# Reshaping a minibinder against a LysM domain

The binder covers a surface made of short helices and loops on a LysM peptidoglycan-binding domain-containing protein from Chloroflexota. Aromatic and proline rings lie there among serines, asparagines and charged side chains. Every structure here is computed, and every outcome is inferred from those models without any measurement.

Target sequence: MSAVPKAEPAKAEHKPAAAQPAAVHETAARMYEVKPGDSLSKIALEVYGNAGRWPEIFEANKDQISNPNMIHPGQKLRIP

Starting binder: SEELEAFLNKLLAGILAYEDNGDREKLRAAYRDFKRYYERNKDKMSPKFRKTLEFYRQYFESLIEEVKKEEAQ

Co-folded model of the target and the binder:
Amino acid sequence: MSAVPKAEPAKAEHKPAAAQPAAVHETAARMYEVKPGDSLSKIALEVYGNAGRWPEIFEANKDQISNPNMIHPGQKLRIP
Amino acid sequence: SEELEAFLNKLLAGILAYEDNGDREKLRAAYRDFKRYYERNKDKMSPKFRKTLEFYRQYFESLIEEVKKEEAQ
């Protein structure tokens, strides 16, 4: 086996970044930090260009949002 | 459909009028329009669209409850 000292073969680039399943993670889609004055419809307008898509955000975050109007500044929401 | 999108946009306008400007009357009017539409159409909606309207119902009911608490204080 040639070059037995191959400790250098792009380990920093190929292992974590190239093979990182960030593109396959649902969390890699996007996260949005709620700002003062936000609502799900306003967030949907900003991230999708369509306020009418707010139900998608609500459904993706039902583990932390029980009512669609109960979001708080600093809360991090999944954007599907 | 184009009609359904226009209807949902009107509901959202009522919600946003309340959220942005405190316009309780536009919120209530949108909620009345939502309830009328839902009752007239609940048996002929696709499951996907019914789910969307159920989320709108939760949103409306939460905001209306907020208004009631504010008016009772």
């Amino acid at each position: 086996m040639s070059a037995v000292p191959k400790a250098e073969p792009a380990k920093a680039e190929h292992k974590p970044a190239a093979a990182q399943p960030a593109a396959v993670h649902e969390t890699a889609a996007r996260m949005y930090e709620v700002k003062p004055g936000d609502s799900l419809s306003k967030i949907a307008l900003e991230v999708y260009g369509n306020a009418g898509r707010w139900p998608e955000i609500f459904e993706a975050n039902k583990d932390q949002i029980s009512n669609p109007n109960m979001i708080h500044p600093g809360q991090k929401l999944r954007i599907p | 459909s184009e009609e359904l999108e226009a209807f949902l946009n009107k509901l959202l306008a009522g919600i946003l009028a309340y959220e942005d400007n405190g316009d309780r009357e536009k919120l209530r009017a949108a909620y009345r329009d939502f309830k009328r539409y839902y009752e007239r159409n609940k048996d002929k909606m696709s499951p996907k669209f019914r789910k969307t309207l159920e989320f709108y119902r939760q949103y409306f009911e939460s905001l209306i409850e907020e208004v009631k608490k504010e008016e009772a204080q």

Helix 3 of the binder lies across target W54, P55, F58, E59, P68 and N69. From helix 1, binder L12 touches target A51, E19 hydrogen-bonds to target S39, and D20 forms a salt bridge with target K42. Each variant is made from and compared with the best design so far, called the parent. Mutations are always in the binder.

## 1. Q58→M

Q58→M is predicted to be helpful. The glutamine in helix 3 rests against target P68, while methionine reaches target F58 as well, and the binder shifts its pose. A flexible, nonpolar side chain probably suits these rings better than a polar amide does. This variant becomes the parent.

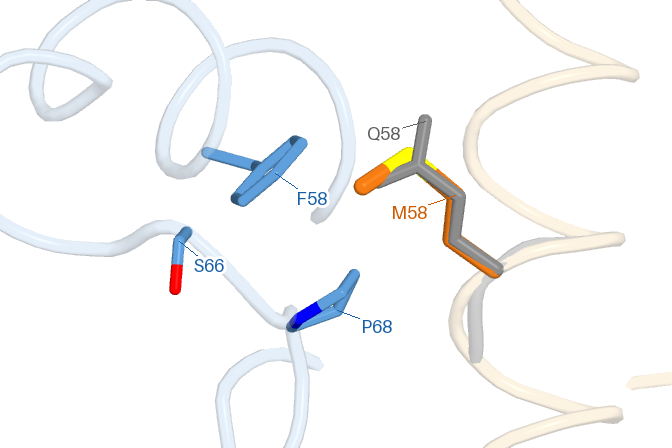
Q58→M near target F58, S66 and P68, with the old binder laid onto the new pose and, as in all close-ups, the old side chain gray, the new one orange and target residues blue. Throughout, dashed lines are the polar contacts of just the one model drawn; only those that persist from model to model count as bonds in the text.

## 2. E19→Y + Y59→D

With E19→Y + Y59→D, predicted binding is far weaker. In the parent, E19 hydrogen-bonds to target S39 and S41, while Y59 in helix 3 hydrogen-bonds to S41 and lies against target W54, P68 and N69. The variant finds no reliable pose. Losing the serines' acidic partner or placing a charge beside the rings could each be costly.

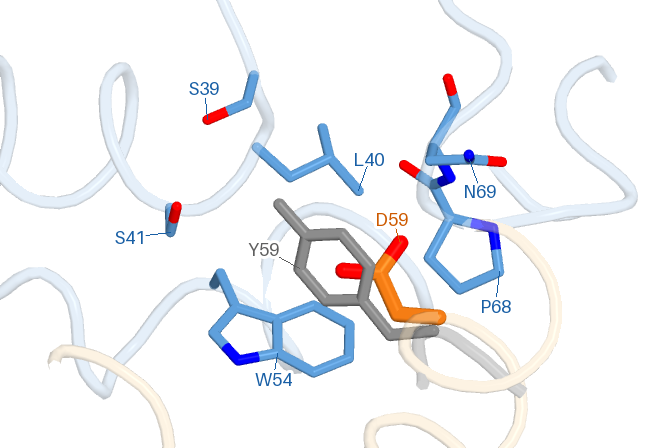
Y59→D laid onto the parent's pose, near target S41, W54, P68 and N69.

## 3. F55→A

F55→A is predicted to be harmless. The phenylalanine in helix 3 spans target W54, P55, F58 and E59, and alanine still touches W54 and F58 in a shifted pose. The large ring seems dispensable despite its broad reach. With no clear gain, the parent keeps F55.

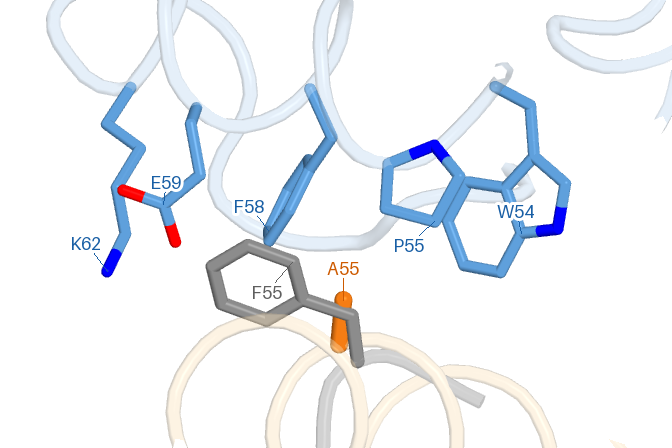
F55→A beside target W54, P55, F58, E59 and K62.

## 4. T52→V + Y59→I

T52→V + Y59→I scores far below the parent. Binder T52, in helix 3, only grazes target P55, whereas Y59 sits against target W54, P68 and N69. No convincing complex forms in the model. Isoleucine branches close to the backbone and may fit poorly in the ring's place, but the valine could also contribute. Both are discarded.

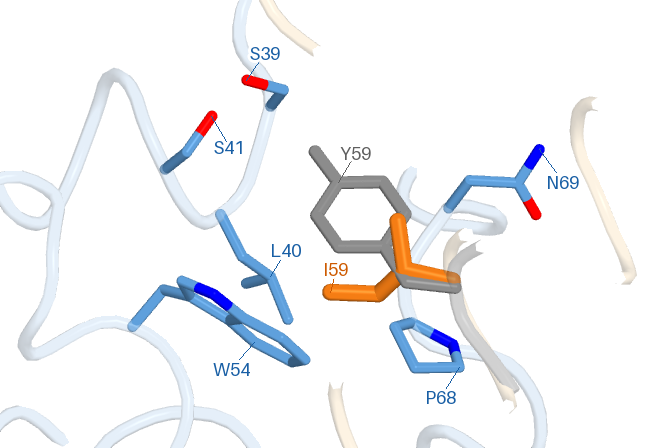
Y59→I superimposed on the parent's pose, with target S41, W54, P68 and N69.

## 5. Y59→M

Y59→M is predicted to stabilize the complex. Methionine keeps the tyrosine's packing against target W54, P68 and N69 but gives up its hydrogen bond to target S41. The pose shifts, and binder L12 loses contact with W54.

The gain suggests that neither an aromatic ring nor that hydrogen bond is required. An unbranched chain may settle more comfortably between the tryptophan and the loop. The new parent carries M58 and M59.

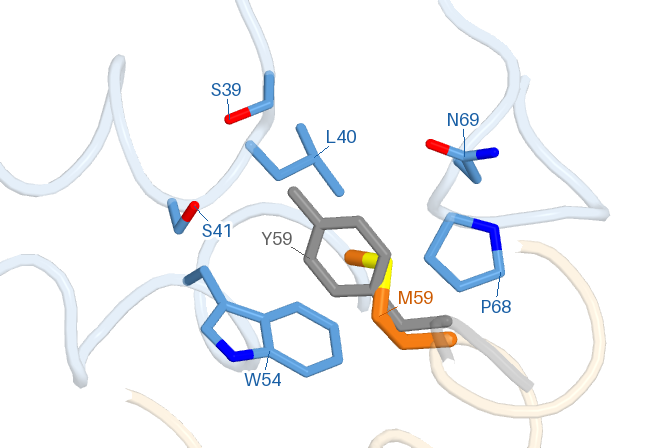
Y59→M among target S41, W54, P68 and N69.

## 6. E19→L + M59→L

The pair E19→L + M59→L is predicted to be very harmful. Leucine cannot make the hydrogen bonds from binder E19 to target S39 and S41, and its forked end may not follow methionine's path past target W54, P68 and N69. The model yields no dependable pose, leaving each mutation's share unknown. The parent stands.

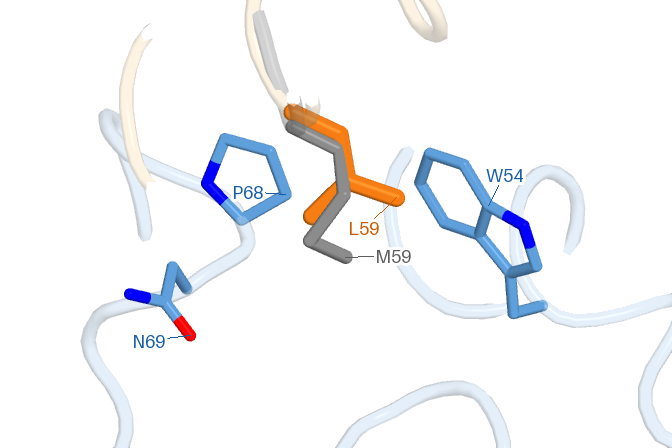
M59→L placed on the parent's pose, beside target W54, P68 and N69.

## 7. K51→R

K51→R scores about level with the parent. Lysine and arginine both form a salt bridge from helix 3 to target E59, so either way of presenting a positive charge appears to serve. The lysine stays.

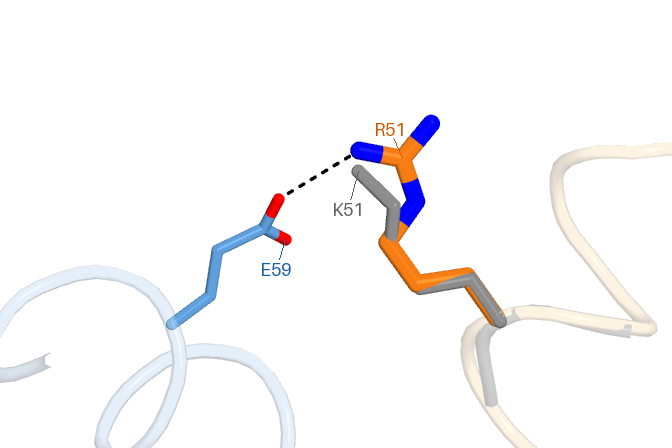
K51→R opposite target E59.

## 8. M59→V

M59→V is predicted to destabilize the complex severely. Valine still touches target W54 and P68, but a backbone hydrogen bond to target N69 replaces the packing against that residue. Binder E66 also loses its hydrogen bond to N69.

Both side chains are hydrophobic, so reach and shape are the likely difference: valine may be too short to fill the space. M59 is retained.

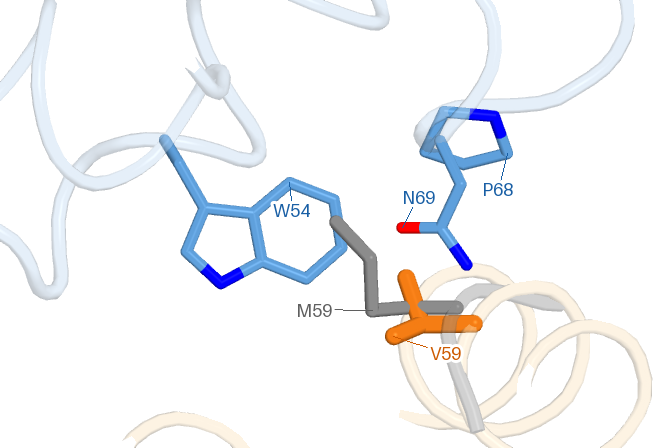
M59→V next to target W54, P68 and N69.

## 9. T52→V + S62→Q

Predicted binding is much weaker for T52→V + S62→Q. Binder T52 merely brushes target P55, but S62 in helix 3 hydrogen-bonds to target N67 and N69 and nestles against the latter. The variant cannot be placed with confidence. Glutamine may be too long for this close polar fit, although the valine again prevents a firm conclusion. Neither is kept.

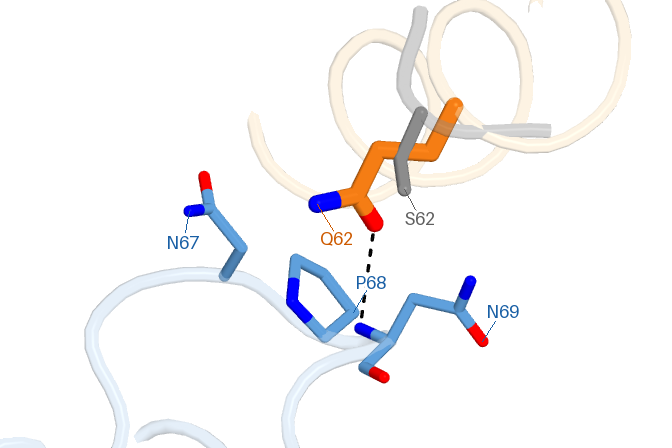
S62→Q alongside target N67, P68 and N69.

## 10. F55→I

F55→I leaves predicted binding essentially unchanged. Isoleucine covers the same target residues as phenylalanine: W54, P55, F58 and E59. Together with the alanine result, this suggests a position that accepts nonpolar side chains of quite different sizes. The parent remains as it is.

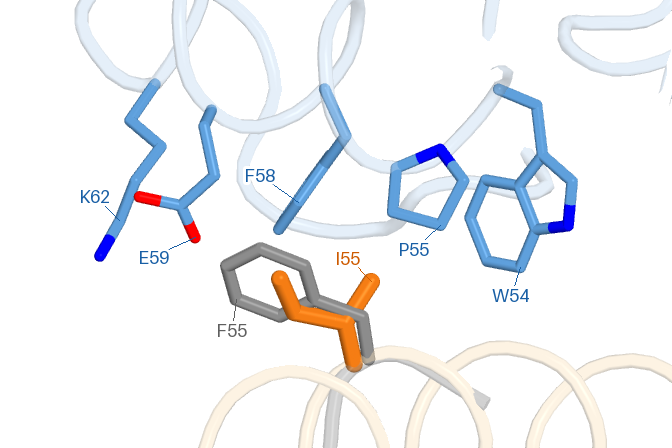
F55→I facing target W54, P55, F58, E59 and K62.

## 11. L63→G

L63→G scores well below the parent and is dropped. The leucine in helix 3 leans on target N69, which glycine hardly reaches. Binder M59 gains a backbone hydrogen bond to N69, while binder E66 loses its own bond to that residue.

Removing the side chain probably leaves the asparagine poorly supported. Glycine also tends to loosen helices, which could disturb neighboring contacts.

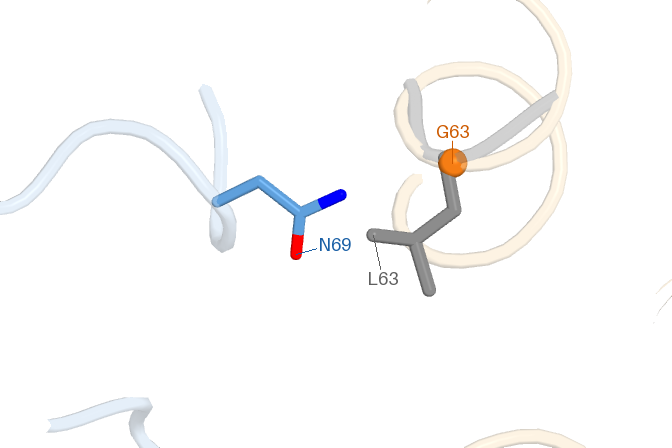
L63→G beside target N69.

## 12. E66→R

The mutation E66→R is predicted to be harmless. The glutamate, late in helix 3, hydrogen-bonds to target N69, whereas arginine makes only glancing contact. That bond therefore seems optional, and its loss alone is unlikely to explain the results for M59→V and L63→G. The parent keeps E66.

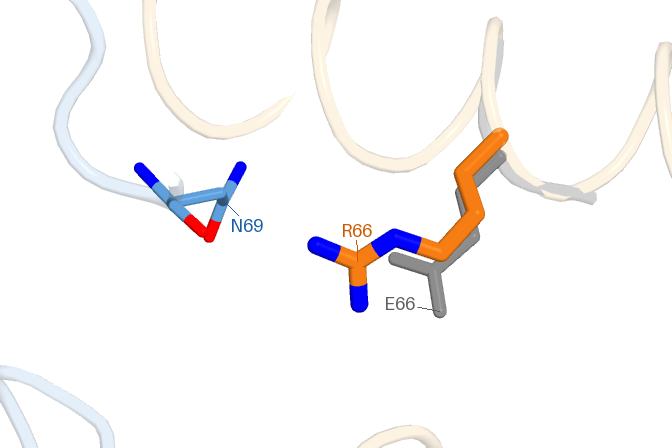
E66→R near target N69.

## 13. L12→I

L12→I scores on a par with the parent. Leucine touches target A51 from helix 1, and isoleucine extends this to target S41 and G52. Binder Y56 also gains a hydrogen bond to the backbone of G52 and packs against target P55. These added contacts bring no clear predicted benefit, so L12 stays.

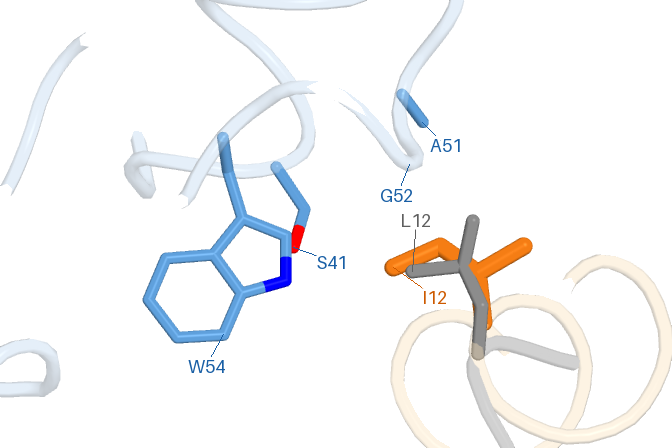
L12→I with target S41, A51, G52 and W54.

## 14. F34→H + L63→M

For F34→H + L63→M, predicted binding is stronger. Binder position 34, in helix 2, has no consistent target contact before or after. M63 packs against target N69 as leucine did, and binder L12 now touches target G52 too.

Methionine may mold itself better to the asparagine, or histidine may act through the binder's fold. The contacts do not settle which matters, and both mutations pass into the new parent.

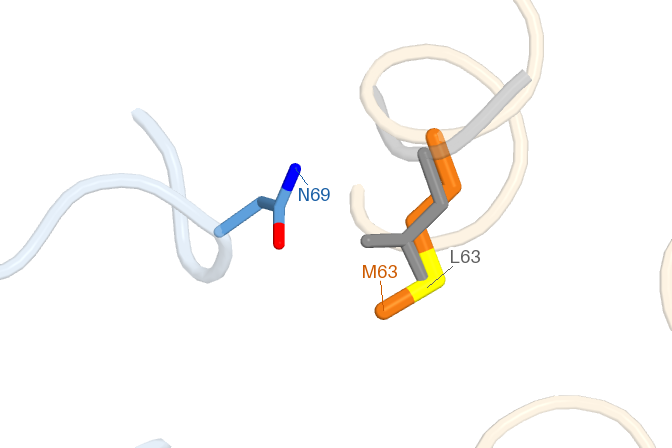
L63→M next to target N69.

## 15. F55→I

On the parent carrying H34 and M63, F55→I is again predicted to be harmless. Either side chain lies against target W54, P55, F58 and E59, so the position's tolerance holds in this background. Phenylalanine remains.

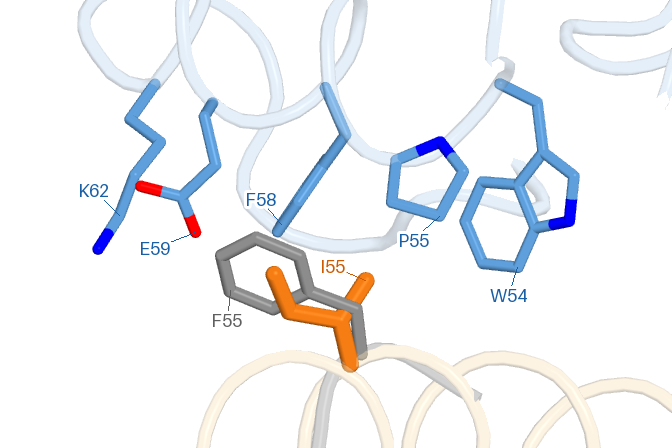
F55→I in the updated parent, near target W54, P55, F58, E59 and K62.

## 16. T52→V + Y56→V

T52→V + Y56→V is predicted to destabilize the complex greatly. Binder Y56, in helix 3, both packs against and hydrogen-bonds to target W54, while T52 just skims target P55. No trustworthy pose emerges, and the pair is set aside.

Valine has neither tyrosine's reach nor its hydroxyl, a plausible cause. However, every variant containing T52→V has fared badly, and that mutation has not been tested alone.

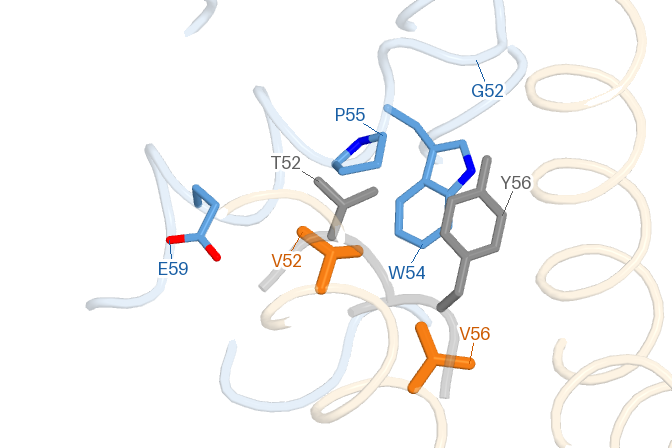
Y56→V and T52→V laid onto the parent's pose, near target G52, W54, P55 and E59.

## 17. M58→Y + M59→T

M58→Y + M59→T is predicted to be strongly harmful. In the parent, M58 covers target F58 and P68, and M59 covers target W54, P68 and N69. The variant has no well-defined pose. Threonine is short and branched like the poorly tolerated valine at binder position 59, though a bulky tyrosine next door could also interfere. Both methionines stay.

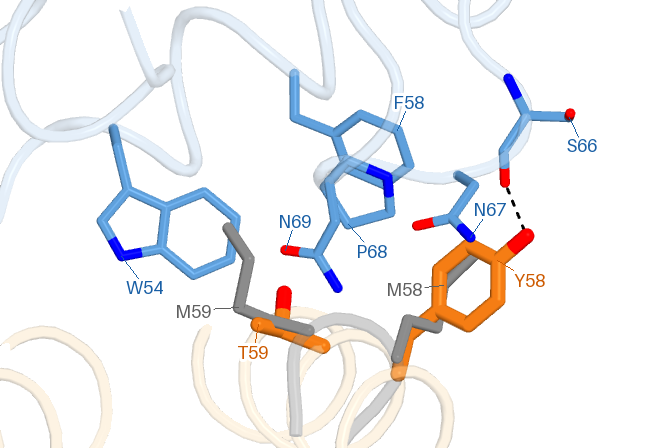
M58→Y and M59→T overlaid on the parent's pose, with target W54, F58, P68 and N69.

## 18. M59→K

M59→K scores below the parent. Lysine preserves the packing on target W54 and P68 and hydrogen-bonds to target N69, including through the backbone, instead of packing against it. Elsewhere, binder L12 leaves target G52, E19 loses its bond to target S41, and E66 loses its bond to N69.

The long, unbranched chain may partly mimic methionine, while its charged tip probably fits less well. The parent is unchanged.

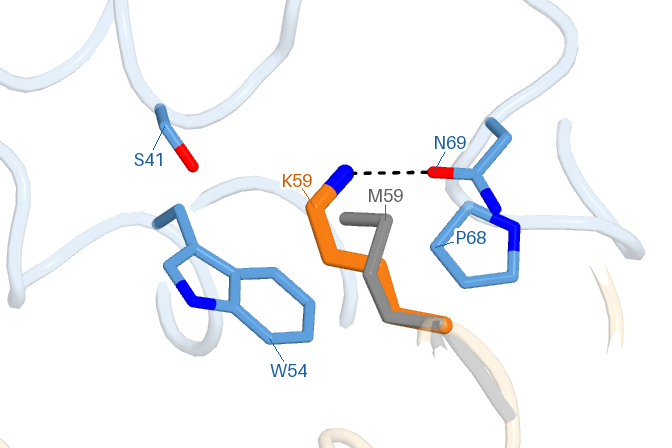
M59→K among target S41, W54, P68 and N69.

## What this target wants from a binder

The best design is variant 14, which carries F34→H + Q58→M + Y59→M + L63→M. It scores far above the starting binder and has a confidently predicted interface.

Best binder: SEELEAFLNKLLAGILAYEDNGDREKLRAAYRDHKRYYERNKDKMSPKFRKTLEFYRMMFESMIEEVKKEEAQ

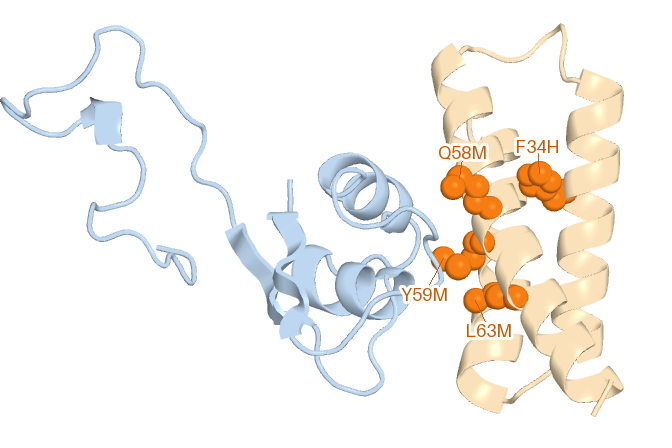
The final complex, with the target pale blue, the binder pale orange and the side chains that differ from the start as orange spheres.

The predictions favor flexible, nonpolar side chains on helix 3, against target W54, F58, P68 and N69. Methionine helps at binder positions 58 and 59 individually. Position 59 appears demanding: tyrosine serves less well, lysine is harmful and valine much more so. Aspartate, isoleucine, leucine and threonine there fare badly too, though only tested in pairs. Position 63 appears to need a substantial side chain against N69, with methionine favored in the company of H34 and glycine to be avoided.

Around this core, the models support keeping binder Y56 against target W54, a small polar S62 beside target N67 and N69, and an acidic E19 facing target S39 and S41. That evidence comes from paired mutations, as does the caution against T52→V. The salt bridge from binder D20 to target K42 persists but is untested.

There is more freedom at binder position 55 (phenylalanine, isoleucine or alanine), 12 (leucine or isoleucine), 51 (lysine or arginine) and 66 (glutamate or arginine). Overall, the predictions favor a good fit around the target's tryptophan and asparagine loop over simply adding contacts or hydrogen bonds.